Biochemist: The target is a GspH/FimT family pseudopilin from Pseudomonas lactucae: MAHRLIAFGLAVDNRSVLDLIGNGLQLLRKDANQVAQRLQIAQAEARADGRPITWQANNKGFHFSRRSESGHGWDHFVNDPQLRPRAWETPSMSVRVTPRQRVVVNAEWFASPLQLRLSDGQHQLTVQLTATGQVRVANEP

The starting design is a 76-residue minibinder: MPMTREEFAAFLEALKDAPPSARFRLFLEKLREEAGREEPLSEDEEAAIFLGYMDLEDEDDLEDFFERTAERLAAQ

In silico complex, binder last:
Amino acid sequence: MAHRLIAFGLAVDNRSVLDLIGNGLQLLRKDANQVAQRLQIAQAEARADGRPITWQANNKGFHFSRRSESGHGWDHFVNDPQLRPRAWETPSMSVRVTPRQRVVVNAEWFASPLQLRLSDGQHQLTVQLTATGQVRVANEP
Amino acid sequence: MPMTREEFAAFLEALKDAPPSARFRLFLEKLREEAGREEPLSEDEEAAIFLGYMDLEDEDDLEDFFERTAERLAAQ
């Protein structure tokens, strides 16, 4: 009886709070995972054709671009279901790139280690681009 | 019948009240209505619209973008 009361009280009362907290962090984590997944796809594309791909973001969303094969203009991947421009699902998203620089994905250049800090004002997640070209999501500030 | 300037101004106020992440969805729904589209826009259409939308900061540019995009969507 005593263990059920403690578990029941925590489970019942905290489920609504955990769902609310989890939903906010869940949206931020979903966006972070999308960034990580799409960066990995972009790296594979850049490796396959030897042409660099740039990642850009603001408070509205992110997109990829690269110089067109003709050398005139830019491909923004609008018709690519994996690399198309995407709005954030996180309310009030803030994005910071550390160190401050362009995020360029390529197969023929050494990738600089980068951290993409994503925040909704309450939670923070980091998308880490390692020196070995791996992309992972971490809870670190 | 095209949206009046007063109606668009009211829509802009509604956008400003929404969280930034919700603003694009509201913008898309209004575009679909203005263009007379009964079905949801395709993912390709949304992506192209978003690319143009995400860099807009000026209300006049936003209105111009809305009008041109609604005309293009209506014309198919």
């Amino acid at each position: 009886m005593a263990h059920r009361l403690i578990a029941f009280g925590l489970a019942v009362d905290n489920r609504s709070v955990l769902d609310l907290i989890g939903n906010g962090l869940q949206l931020l984590r979903k966006d972070a995972n999308q960034v990580a997944q799409r960066l990995q796809i972009a790296q594979a594309e850049a490796r396959a054709d030897g042409r660099p791909i740039t990642w850009q973001a603001n408070n509205k969303g992110f997109h990829f671009s690269r110089r067109s094969e003709s050398g005139h203009g830019w491909d923004h991947f609008v018709n690519d279901p994996q690399l198309r421009p995407r709005a954030w699902e996180t309310p009030s998203m803030s994005v910071r790139v550390t160190p401050r620089q362009r995020v360029v994905v390529n197969a023929e250049w050494f990738a600089s280690p980068l951290q993409l800090r994503l925040s909704d004002g309450q939670h923070q997640l980091t998308v880490q681009l390692t020196a070995t070209g791996q992309v992972r999501v971490a809870n670190e500030p | 019948m095209p949206m009046t300037r007063e109606e668009f101004a009211a829509f802009l106020e509604a956008l400003k009240d929404a969280p930034p992440s919700a603003r694009f969805r509201l913008f898309l729904e209004k575009l679909r209505e203005e263009a007379g589209r009964e079905e949801p826009l395709s993912e390709d259409e949304e992506a192209a619209i978003f690319l143009g939308y995400m860099d807009l900061e000026d209300e006049d540019d936003l209105e111009d973008f809305f009008e041109r995009t609604a005309e293009r969507l209506a014309a198919q």

Where do they meet?

Structural biologist: The binder's third helix lies across target strands and loops. Its Phe50 rests on the target's Lys60, Gly61 and Pro85 to Ala87, its Leu51 on target His63, His76 and Pro85, and its Met54 on target Lys60, Gly61 and His63. All structures and effects on binding here are computed predictions, not laboratory measurements.

Biochemist: Is the combination Asp44→Ser, Phe50→Trp and Leu51→Ser in the binder deleterious?

Structural biologist: Yes, it is predicted to be. The binder can no longer be placed reliably. Serine may leave the target's histidine patch uncovered, or tryptophan may crowd its loop, but neither is tested alone. The start remains the baseline, the design each round builds on.

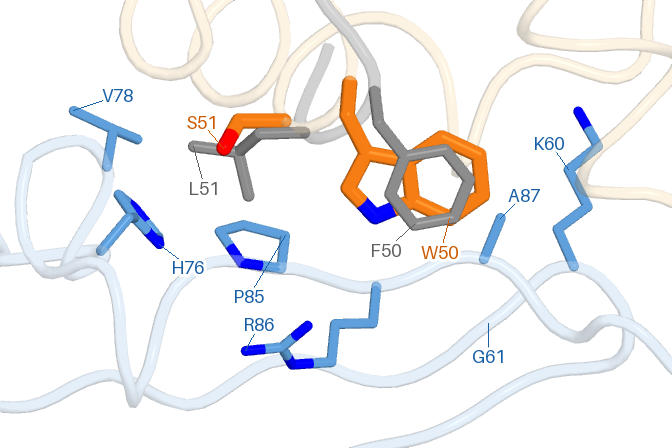
Phe50→Trp and Leu51→Ser near target Lys60, His76 and Pro85, with old side chains gray, new ones orange and target residues blue. Dashes in these pictures mark polar contacts in a single prediction; the text goes by what most predictions agree on, which may be fewer bonds.

Biochemist: What would you expect from Ala47→Leu with Leu56→Tyr?

Structural biologist: Expect weaker binding, likely. Ala47 sits against target Arg84, and Leu56 has a backbone hydrogen bond with target Lys60. With both enlarged, the placement is uncertain, perhaps through crowding.

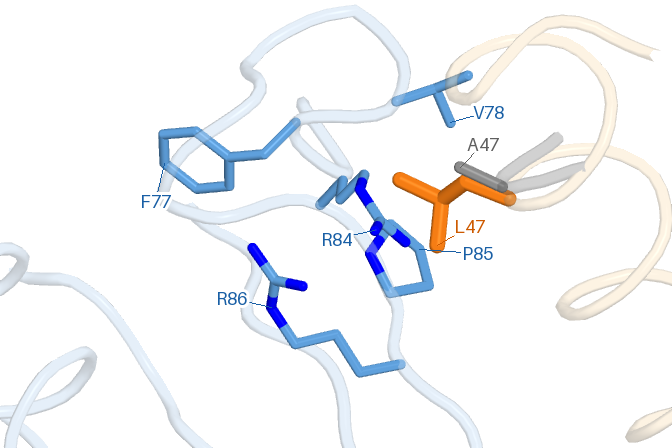
Ala47→Leu overlaid on the earlier pose, near target Val78 and Arg84.

Biochemist: Verdict on Tyr53→Trp?

Structural biologist: Beneficial, by prediction, and it enters the baseline. The backbone hydrogen bond with target Lys60 persists, though the packing there drops away. Binder Ala47 now reaches target Val78, and binder Met54 reaches target Phe62, so the larger ring may help indirectly by reseating the helix.

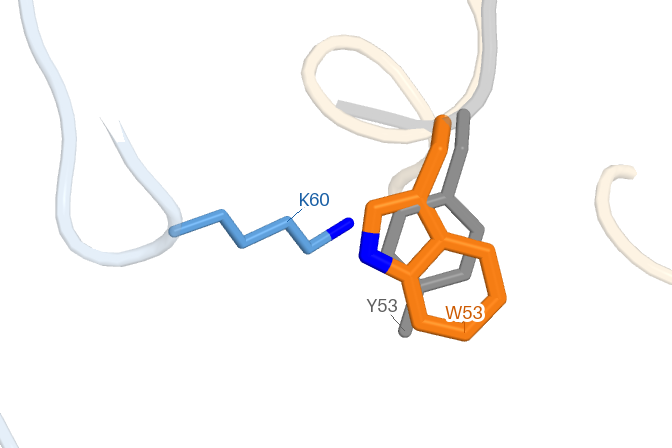
Tyr53→Trp beside target Lys60.

Biochemist: I'm worried Ser21→Ile, Ala48→Phe and Leu56→Glu might wreck binding. Should I be?

Structural biologist: No, predicted binding improves greatly, and all three carry forward. In the second helix, Ser21 only grazes target Glu89, whereas isoleucine lies against target Ala87 and Glu89 and bonds backbone to backbone with Trp88. Binder Pro19 and Pro20 also engage. Positions 48 and 56 keep their contacts, so this second foothold is the likeliest explanation.

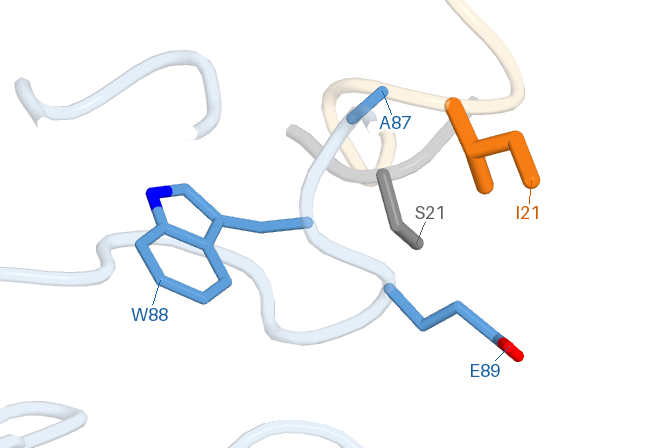
Ser21→Ile by target Ala87, Trp88 and Glu89, with the old binder overlaid on the new pose.

Biochemist: Do Ile21→Ala, Met54→Ile and Phe66→Leu impair binding?

Structural biologist: Yes, severely in the prediction, which finds no dependable arrangement. Ile21 is trimmed, and Met54, which fits against target Ala57, Asn58 and Gly61 to His63, becomes branched. Phe66 has no lasting target contact but could matter to the fold. Any might contribute.

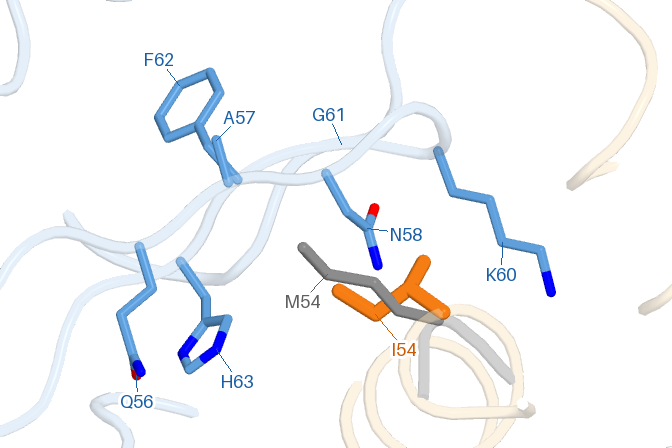
Met54→Ile overlaid on the earlier pose, near target Asn58, Gly61 and Phe62.

Biochemist: Do Pro20→Trp and Ile21→Leu make a better binder?

Structural biologist: No, a far worse one, as modelled. Leucine keeps isoleucine's contacts. Tryptophan keeps proline's with target Lys60 and Trp88, and adds hydrogen bonds to the target backbone at Asn59, Trp88 and Pro91. The contacts don't explain the loss; proline's rigidity at the helix start may matter.

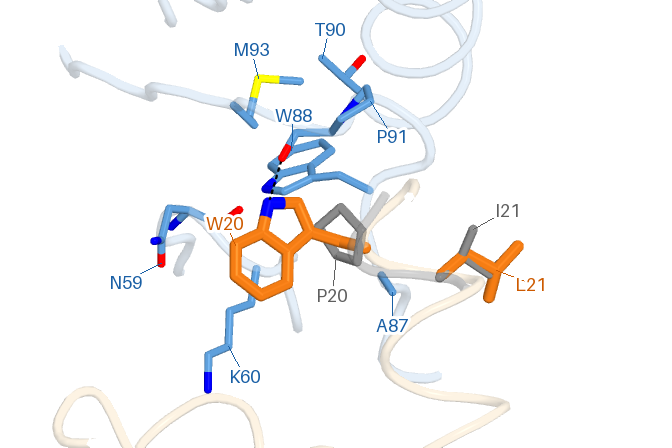
Pro20→Trp and Ile21→Leu among target Asn59, Trp88 and Pro91.

Biochemist: Is Phe48→Ala with Glu67→Arg deleterious?

Structural biologist: No, it is predicted to be advantageous, and both join the baseline. Position 48 just brushes target Val78 either way, and neither residue at 67 holds a target contact, so the interface offers no clear reason.

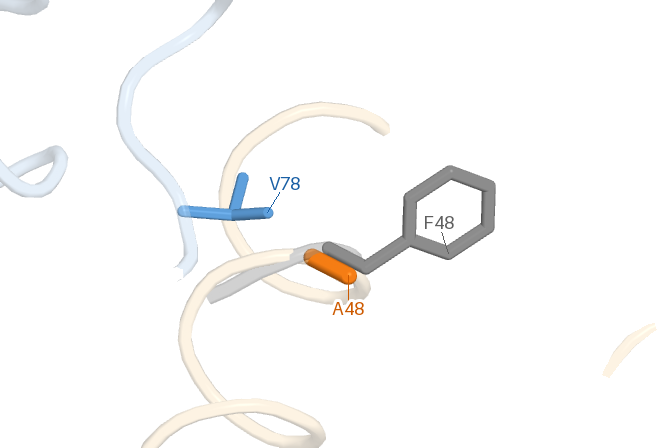
Phe48→Ala beside target Val78.

Biochemist: What would you expect from Asp17→Met, Glu43→Gln and Phe50→Met?

Structural biologist: Expect much weaker binding. Neutral glutamine gives up Glu43's salt bridge and backbone hydrogen bond with target Arg84, and position 17 loses its faint touch on target Pro91. Met50 retains phenylalanine's partners, but the binder shifts and its Pro20 leaves target Lys60 and Trp88. The missing charge is one plausible cause.

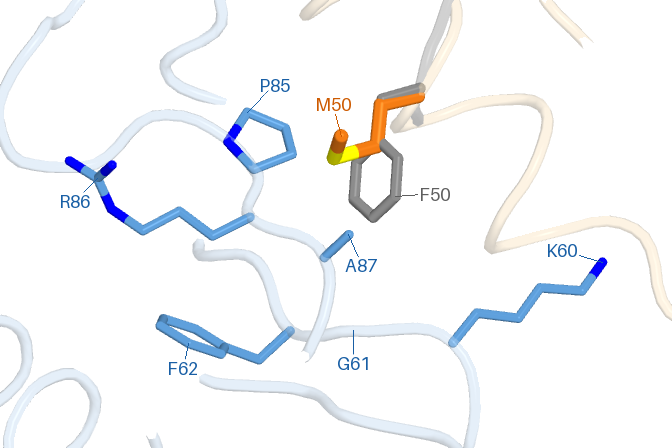
Phe50→Met against target Pro85, Arg86 and Ala87.

Biochemist: Verdict on Ile21→Ala with Asp55→Glu?

Structural biologist: Strongly detrimental, by prediction. Ala21 lets go of the target loop, and binder Pro19 and Pro20 lose contacts too, while Glu55 gains only a glancing contact with target His63. Alanine seems too small to hold the second helix there.

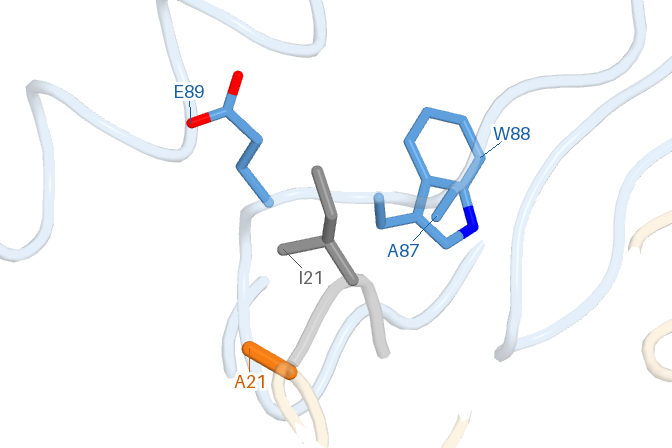
Ile21→Ala by target Ala87, Trp88 and Glu89.

Biochemist: Should I worry about Glu43→Leu with Asp44→Val?

Structural biologist: Yes, binding is predicted to worsen sharply. Both acids form salt bridges with target Arg84, and Asp44 also meets target Asn79. Hydrophobic replacements cannot pair with that positive charge, which may be why no convincing complex emerges.

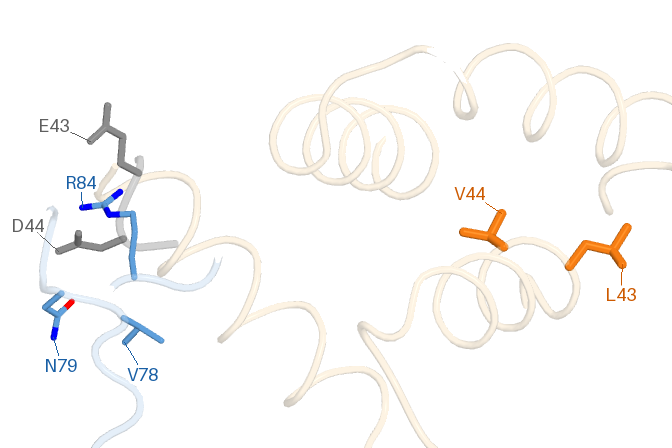
Glu43→Leu and Asp44→Val overlaid on the earlier pose, near target Asn79 and Arg84.

Biochemist: Do Ile21→Ala, Met54→Ile and Glu56→Leu impair binding?

Structural biologist: Yes, modelled binding is badly impaired, and the docking is unresolved. Leucine at 56 makes the same backbone bond with target Lys60 in the starting design, so suspicion falls more on disturbed packing at 21 and 54.

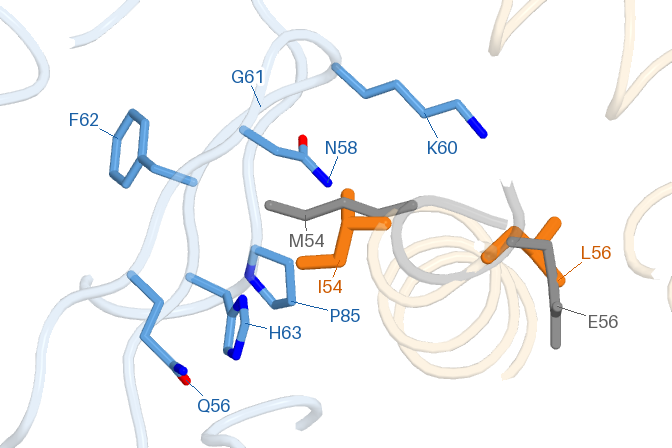
Met54→Ile and Glu56→Leu overlaid on the earlier pose, near target Asn58 and Lys60.

Biochemist: Do Ile21→Ser, Ala48→Leu and Leu51→Gln make a better binder?

Structural biologist: No, a far worse one is predicted, with no trustworthy placement. Ala48 is peripheral, but Ile21 covers target Ala87 and Glu89, and Leu51 covers target His63, His76 and Pro85. Making both polar probably weakens two patches at once.

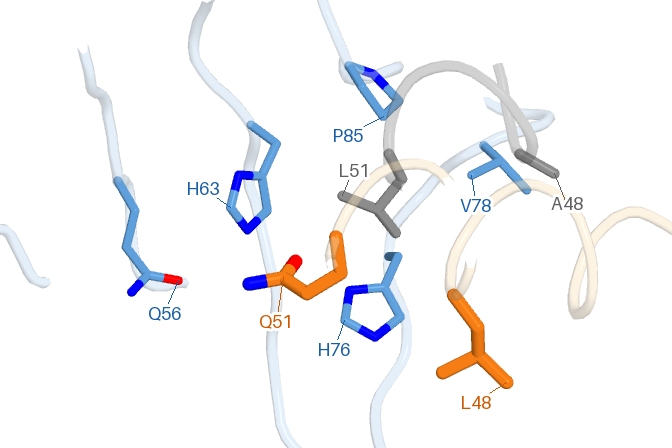
Leu51→Gln and Ala48→Leu near target His63, His76 and Val78.

Biochemist: Is Asp55→Glu alone deleterious?

Structural biologist: No, it is computed to be about neutral, and the baseline keeps aspartate. Neither acid engages the target steadily. That points to Ile21→Ala as the trouble in their shared round.

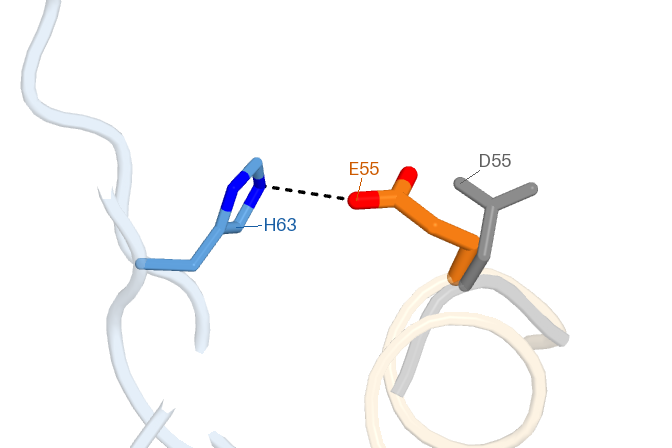
Asp55→Glu near target His63.

Biochemist: What would you expect from Asp44→Glu, Phe50→Arg and Leu51→Val?

Structural biologist: Expect far weaker binding. The binder sits differently: positions 50 and 51 leave the patch around target Pro85, and the acid at 44 trades target Arg84 for Arg29. A charge and a shorter side chain probably suit that patch poorly.

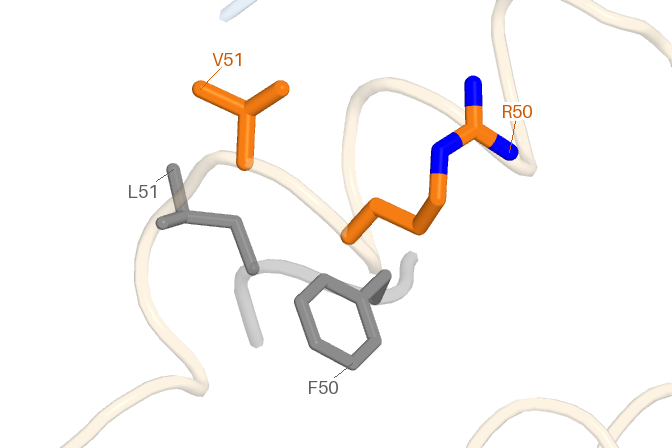
Phe50→Arg and Leu51→Val, with the old binder overlaid on the new pose and no target residue near enough to draw.

Biochemist: Verdict on Ile21→Ala with Met54→Ile?

Structural biologist: Very detrimental in the prediction, leaving the binder's position in doubt. Flexible methionine lies along target Ala57, Asn58, Gly61 and Phe62, where isoleucine's branch may fit badly, but its effect is never separated from that of Ile21→Ala.

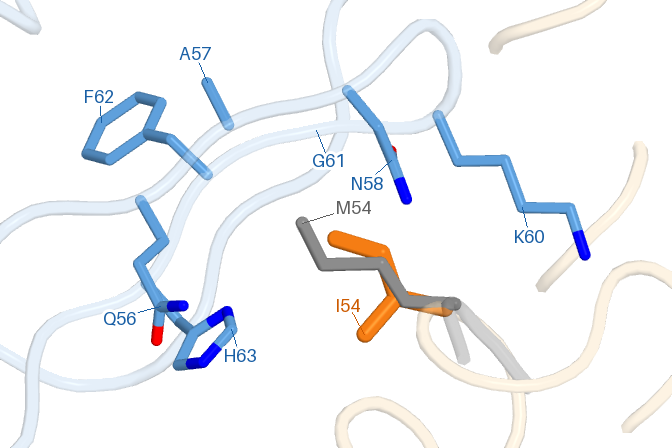
Met54→Ile near target Ala57, Asn58, Gly61 and Phe62.

Biochemist: Should I worry about Ile21→Ala by itself?

Structural biologist: Yes, predicted binding falls steeply. Alanine only skims target Trp88 and Glu89, the backbone hydrogen bond disappears, and binder Pro19 and Pro20 lose contacts. Isoleucine's bulk apparently holds the backbone where it can pair. This change alone could account for the other rounds containing it.

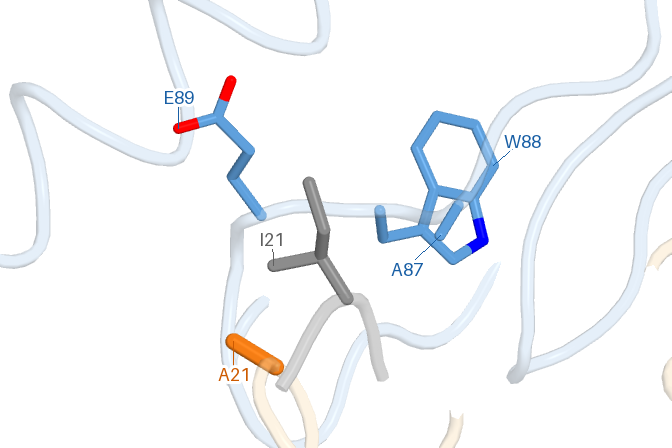
Ile21→Ala beside target Ala87, Trp88 and Glu89.

Biochemist: Which design comes out best overall?

Structural biologist: The one carrying Ser21→Ile, Tyr53→Trp, Leu56→Glu and Glu67→Arg, predicted to bind far better than the start, with a confidently modelled interface: MPMTREEFAAFLEALKDAPPIARFRLFLEKLREEAGREEPLSEDEEAAIFLGWMDEEDEDDLEDFFRRTAERLAAQ

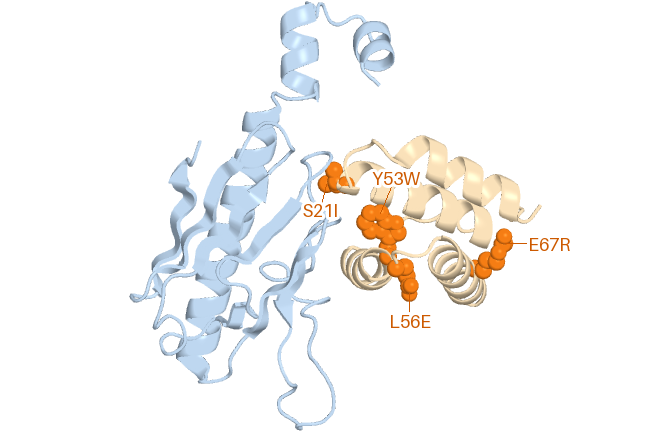
The final complex, with the target pale blue, the binder pale orange and side chains that differ from the start as orange spheres.

Biochemist: So what does this target want from a binder?

Structural biologist: The predictions favor two footholds. One is a bulky hydrophobic residue at binder position 21, with isoleucine best supported, following Pro19 and Pro20 and pairing its backbone with target Trp88. The other is the third helix: hydrophobic Phe50 and Leu51 around target Pro85, Met54 beside target Gly61, Trp53 by target Lys60, and acids at 43 and 44 facing target Arg84. Apart from Ile21 and Trp53, these preferences rest on contacts and combined changes.

The predictions argue against shrinking position 21 and, less directly, against replacing Pro20, neutralizing the acid pair, or making 50 and 51 polar. Extra contacts alone do not ensure better predicted binding.